Researcher: Which surface does this minibinder cover? The target is a Rieske domain-containing protein from Mytilus.

Target sequence: MEVFACKITDLEGDRKRLKIDNHDVIILRHKGIFYALDSFCYHAGGPLYKGDIEDIGSHSCIVCPWHRYKVTLQTGENFYQSIDPYNTKKAPVWTCGGVKQRTHQVIIKDEDIYLKLSPCSGDLDSDH

Starting binder: QLLGFEIEPDVYEKDGRFYGPLKPIVYYLNKNGKFRAHPVEMNLPPGMTKEEIREILKVVYAQQ

Backbone model:
């Protein structure tokens, strides 16, 4: 079920944090695309909604200011680097740690932003 | 160029040696002089010192 969130013009600096139906969410626009994620980082509950946006290859991520954990805007997948400590000549590899952060579907109707909320079922790290 | 790193306070440490999974947060300047920071997964043997960890990260992030 779609729920009205806000108008596009309500975004300040391409962002709006709000509470809808017991969800605390950040809505953001990046490169013309709208995204919605739970506001608090899956790792330690840091203020993900304040995070910078970084592009890593084809992925756009929001970065928690507490521990620099990165989650993709589209899917809530965690990205980090892995290294081989026994072979320091090998370059670090960007690694996907799977979906960790709850995201919500954004639906634009004219000037209005609607969300199709993903229920907090407890199956994602960000649900805790 | 490695600028520093943090080990989270919940990682077990005894006598200056770390035990258990390490995912330190690294801070460095890349080859273009741009600041970068992120977690780094390492599969270290148990009982490494912070200085031993620093030397590994220093070499790895000198090349980035």
């Amino acid at each position: 079920m779609e729920v009205f969130a806000c108008k596009i013009t309500d975004l300040e600096g391409d962002r709006k944090r709000l509470k809808i139906d017991n969800h605390d969410v950040i809505i953001l626009r990046h490169k013309g695309i709208f995204y919605a994620l739970d506001s608090f980082c899956y790792h330690a509950g840091g203020p993900l909604y304040k995070g910078d946006i970084e592009d890593i290859g084809s992925h756009s991520c929001i970065v928690c200011p507490w521990h620099r954990y990165k989650v993709t805007l589209q899917t809530g997948e965690n990205f980090y680097q892995s290294i081989d400590p026994y072979n320091t000549k090998k370059a670090p590899v960007w690694t996907c740690g799977g979906v960790k952060q709850r995201t919500h579907q954004v639906i634009i109707k004219d000037e209005d932003i609607y969300l199709k909320l993903s229920p907090c079922s407890g199956d994602l790290d960000s649900d805790h | 160029q490695l600028l520093g790193f943090e080990i989270e306070p919940d990682v077990y440490e005894k006598d200056g040696r770390f035990y258990g999974p390490l995912k330190p947060i690294v801070y460095y300047l890349n080859k273009n002089g741009k600041f970068r920071a992120h977690p780094v997964e390492m599969n270290l043997p148990p009982g490494m010192t912070k200085e031993e960890i620093r030397e590994i990260l220093k070499v790895v992030y000198a090349q980035q």

Modeller: It covers a patch of strands and neighbouring loops. The binder's fifth strand pairs backbone to backbone with target Q81 and I83, while its helix lies against the target loop running from P85 to P92. All structures and binding effects here come from computation rather than measurement.

Researcher: The opening trial is I25T, in the binder's fourth strand. What happens?

Modeller: Computed binding goes down sharply. I25 rests against target H67, and threonine is smaller and more polar. The variant has no reliable placement on the target, so its contacts cannot tell us why.

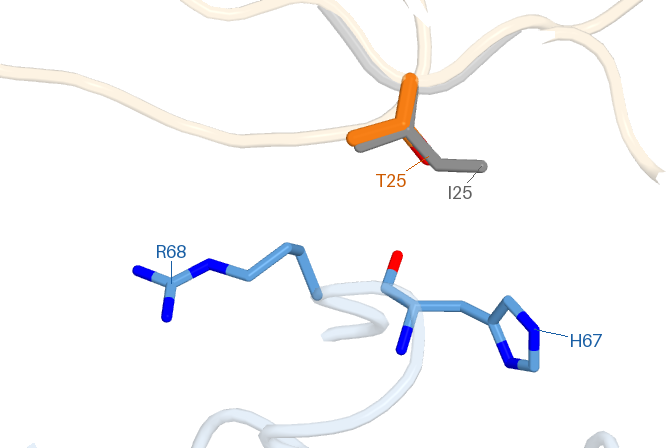
I25T near target H67 and R68, overlaid on the earlier pose, with the old side chain gray, the new one orange and target residues blue. Only one of the repeated predictions is pictured each time, with dashes for its possible hydrogen bonds; the text counts only contacts that most of the models share.

Researcher: What about A37K with E41M, both in the fifth strand?

Modeller: The pair is predicted to destabilize the complex greatly. A37 sits against target R68 and hydrogen-bonds through its backbone to K70. E41 pairs with target Q81 and I83, touches Y80 and hydrogen-bonds to S82. No convincing complex emerges. Lysine beside two basic residues could be unfavourable, but the changes cannot be separated.

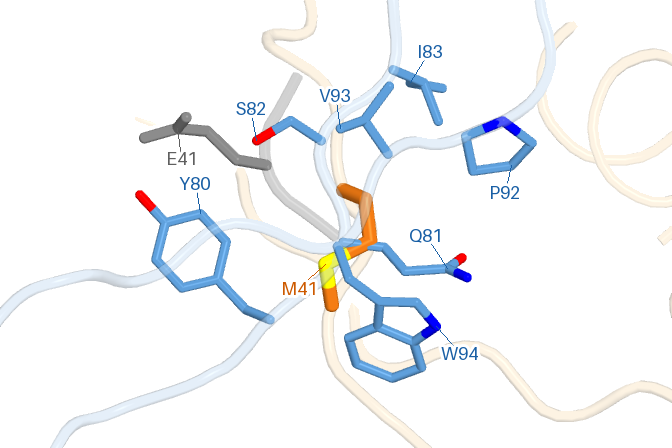
E41M overlaid on the earlier pose, near target Y80, Q81, S82 and I83.

Researcher: And A37E with the loop change N43L?

Modeller: This is a much poorer predicted binder, with no dependable pose. Binder N43 only grazes target P85 and Y86. Glutamate might seem a natural partner for target R68, but it is also bulkier than alanine. Either change could be responsible.

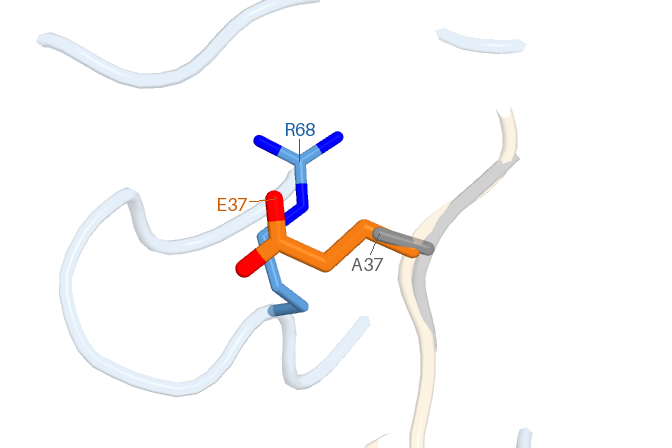
A37E beside target R68, overlaid on the earlier pose.

Researcher: How does I25L fare?

Modeller: It is predicted to bind more weakly. Leucine only brushes target H67 and R68. Binder A37 stops packing against R68 and moves its backbone hydrogen bond from K70 to R68, while binder H38 loses K70. Leucine branches farther from the backbone than isoleucine, and that shape may fit less well.

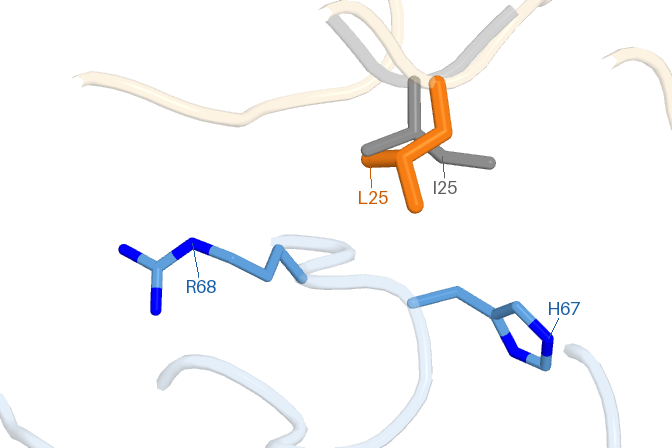
I25L with target H67 and R68.

Researcher: What does Y61W do in the helix?

Modeller: Computed binding falls a long way. Y61 hydrogen-bonds to target Q81 and lies against P92, whereas the variant's placement is uncertain. Tryptophan is larger and has no hydroxyl, so crowding or loss of that bond may matter.

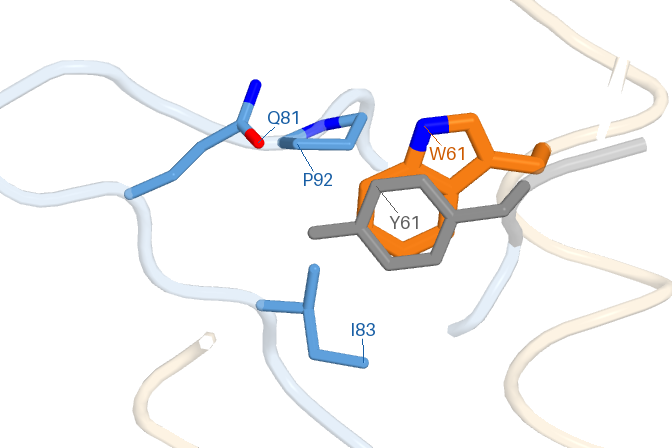
Y61W with target Q81, I83 and P92.

Researcher: And Y28K, in the fourth strand?

Modeller: It is expected to be a far weaker binder. Y28 hardly reaches target Q81, and the variant finds no trustworthy pose. So slight a contact does not explain the result, though the ring might support the binder's own fold.

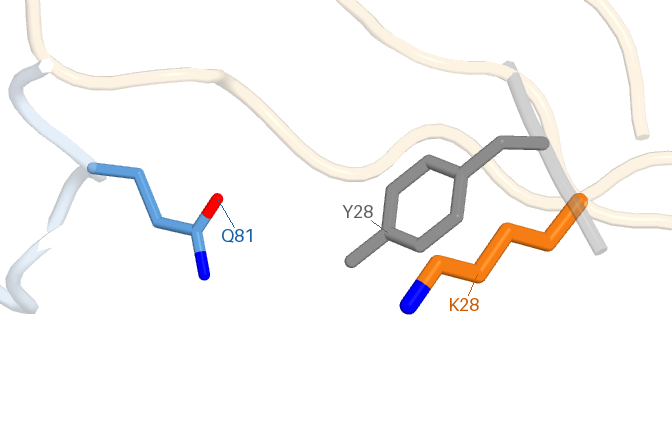
Y28K near target Q81, overlaid on the earlier pose.

Researcher: What comes of H38F, in the fifth strand?

Modeller: It is a poorer predicted binder. Histidine nestles among target K70, Q81 and W94 and hydrogen-bonds to Q81. Phenylalanine still meets Q81 and W94 but loses K70 and the hydrogen bond, suggesting that this spot prefers a polar group.

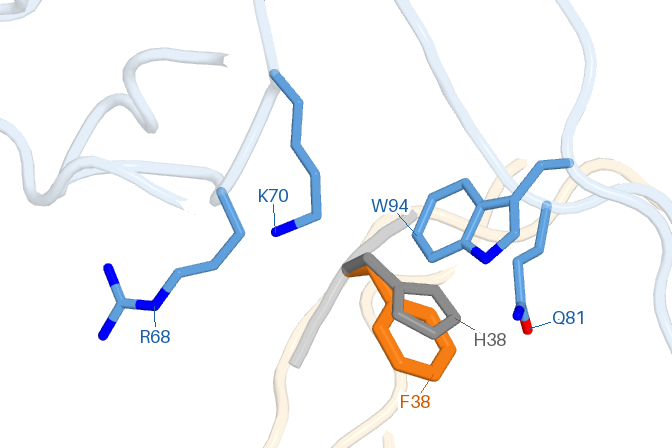
H38F among target R68, K70, Q81 and W94.

Researcher: How about H38N with the helix change V59E?

Modeller: Computed binding goes up, and this becomes the parent sequence. Asparagine's amide preserves histidine's contacts, including the bond to target Q81. Glutamate lies against target T88 as valine does, but also hydrogen-bonds to it. Elsewhere, binder Y28 gains a bond to Q81 and binder P45 leaves target Y86. The added bonds may help, though neither change can take the credit alone.

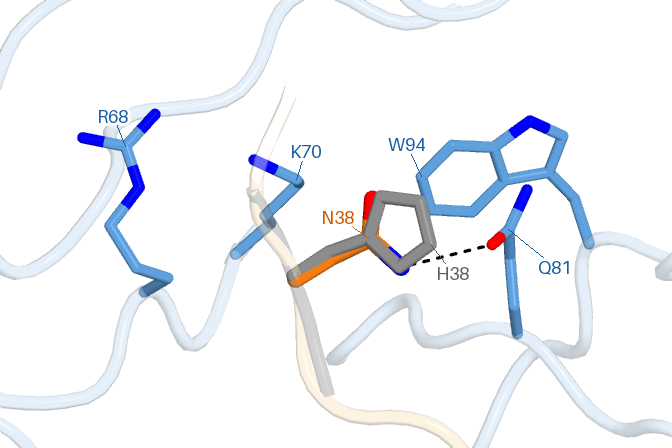
H38N among target R68, K70, Q81 and W94.

Researcher: What follows from Q63Y, near the binder's end?

Modeller: Predicted binding is essentially unchanged, so Q63 stays. In this parent sequence it only skims target T88 and K89, and tyrosine makes no lasting contact. There appears to be little to lose here.

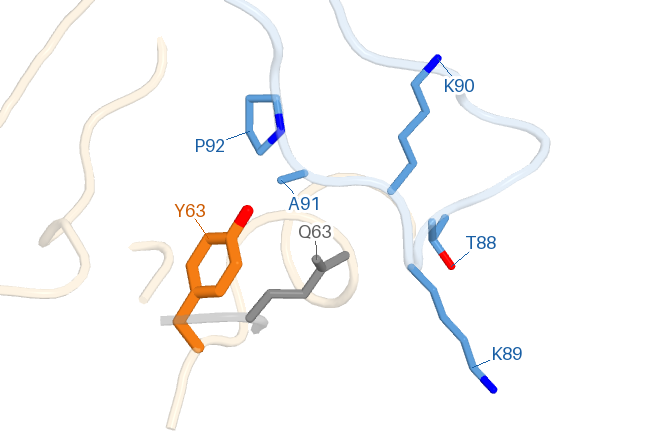
Q63Y beside the target loop from T88 to P92.

Researcher: And the loop change E8Y with R36E in the fifth strand?

Modeller: Computed binding holds level, and neither is kept. Position 8 swaps a hydrogen bond to target H43 for ring packing against H67. Position 36 gives up faint contact with target D55 and W94. Binder N38 switches its bond from Q81 to K70, and binder P39 gains packing while K23 and V40 lose some. These exchanges may cancel out.

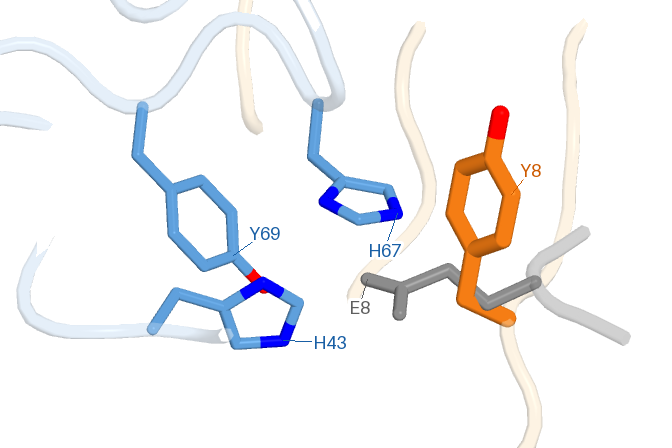
E8Y with target H43, H67 and Y69.

Researcher: What about P46E, in the loop after the fifth strand?

Modeller: It is predicted to stabilize the complex, and joins the parent sequence. Proline has no steady contact, and glutamate merely grazes target Y86. However, binder M42 and M48 now meet target P85, and binder P45 returns to Y86, although E8 loses its bond to H43 and V40 leaves Q81. Removing proline's backbone constraint may let the loop settle against the target.

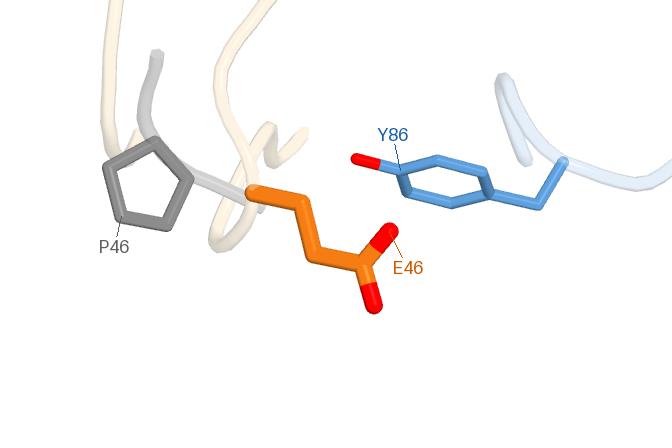
P46E near target Y86, with the old binder superimposed on the new pose.

Researcher: How does E41R turn out?

Modeller: It is expected to be a stronger binder, so it is carried forward. Arginine keeps the backbone pairing with target Q81 and I83 and the packing against Y80, but loses S82. Binder E8 regains its bond to H43, and binder N38 and P39 engage K70. Meanwhile binder K23 leaves Y80 and Y28 loses its bond to Q81. Arginine's long chain can lie along an aromatic ring, but the contacts reveal no single cause.

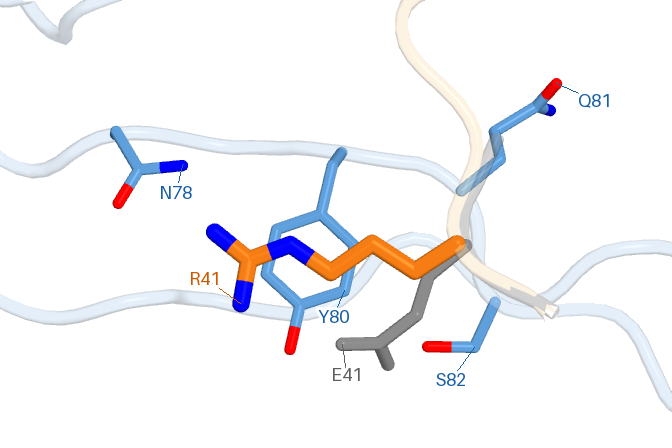
E41R with target N78, Y80, Q81 and S82.

Researcher: What does I25T do in this parent sequence?

Modeller: Computed binding hardly moves, and I25 remains. Isoleucine now contacts both target H67 and R68. Threonine keeps R68 and hydrogen-bonds to the H67 backbone. The same change is very costly in the starting design, so perhaps the improved interface elsewhere makes it tolerable.

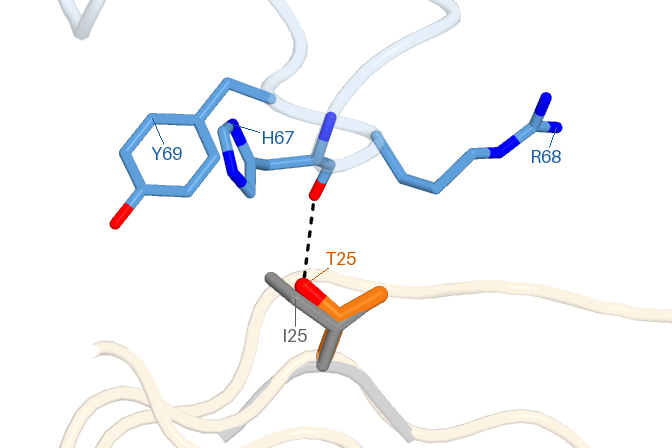
I25T with target H67, R68 and Y69.

Researcher: And A37W?

Modeller: It is predicted to bind much more weakly. Tryptophan still touches target R68, but the backbone hydrogen bond shifts from K70 to R68, and binder M48 loses target P85. Bulk here may push the strand out of place, which would also fit the lysine and glutamate variants.

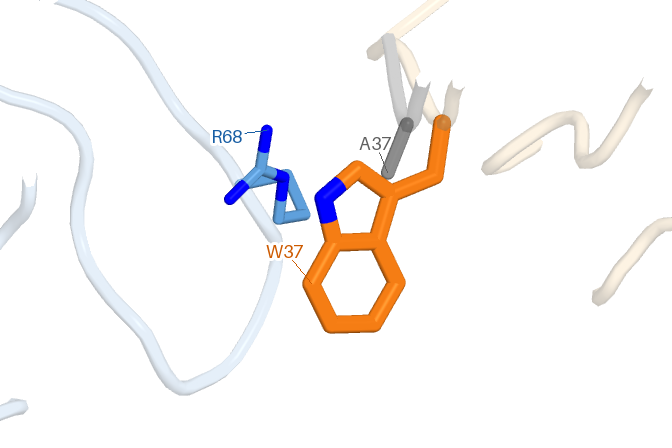
A37W beside target R68.

Researcher: What if I25T comes with I53V, in the helix?

Modeller: The pair is a comparable predicted binder, and the parent sequence stands. Threonine again bonds to the backbone of target H67 and touches R68. Neither isoleucine nor valine at binder position 53 makes sustained target contact.

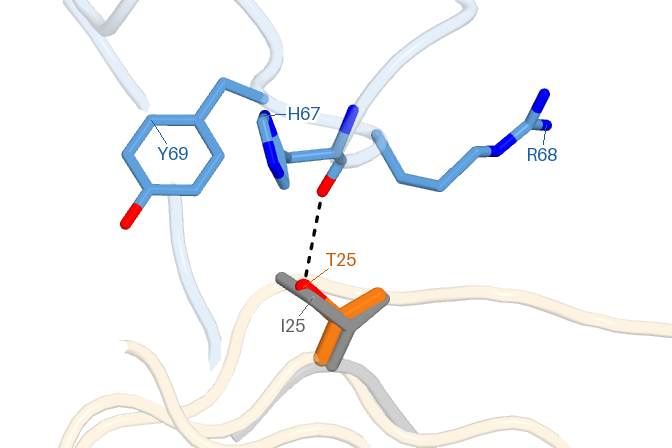
I25T, from the paired change, with target H67, R68 and Y69.

Researcher: How about E59Q?

Modeller: Predicted binding stays about the same, so E59 is retained. Both side chains lie against target T88 and hydrogen-bond to it, suggesting that the negative charge is dispensable.

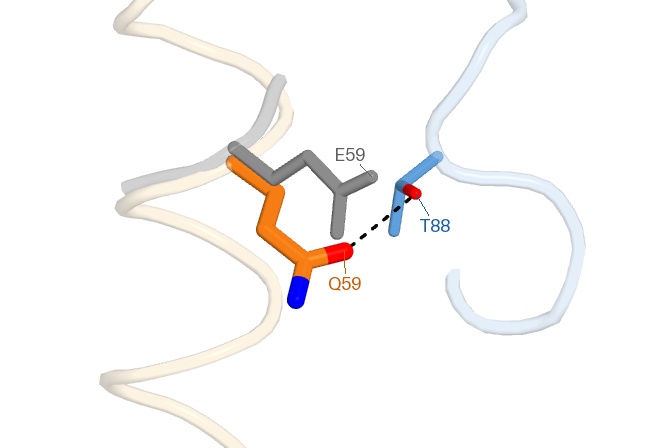
E59Q beside target T88.

Researcher: Which design is best overall?

Modeller: The one carrying H38N, E41R, P46E and V59E. It is a far better predicted binder than the start, and its interface is modelled with confidence.

Final binder: QLLGFEIEPDVYEKDGRFYGPLKPIVYYLNKNGKFRANPVRMNLPEGMTKEEIREILKEVYAQQ

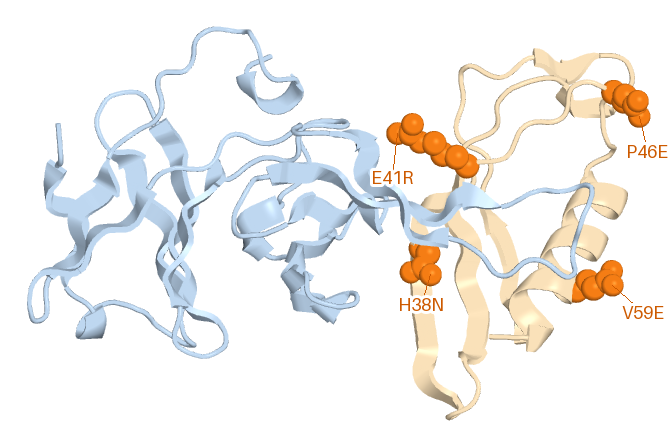
The final complex, with the target pale blue, the binder pale orange and side chains that differ from the start as orange spheres.

Researcher: So what does this target want from a binder?

Modeller: The predictions favor a strand whose P39 and R41 pair with the backbone of target Q81 and I83, with the arginine against Y80. They favor small alanine at binder position 37 beside target R68, and a polar side chain at 38 for K70 and Q81. Position 25 does best with isoleucine against H67, with threonine an equal only in the improved design.

Along the target's P85 to P92 loop, they favor nonpolar packing from binder M42, L44, P45, M48, I56 and V60, with glutamate rather than proline at 46. Position 59 suits a hydrogen-bonding partner for T88, charged or neutral, and 61 suits tyrosine reaching Q81. They argue against bulk at 37, phenylalanine at 38, leucine at 25, tryptophan at 61 and lysine in place of Y28.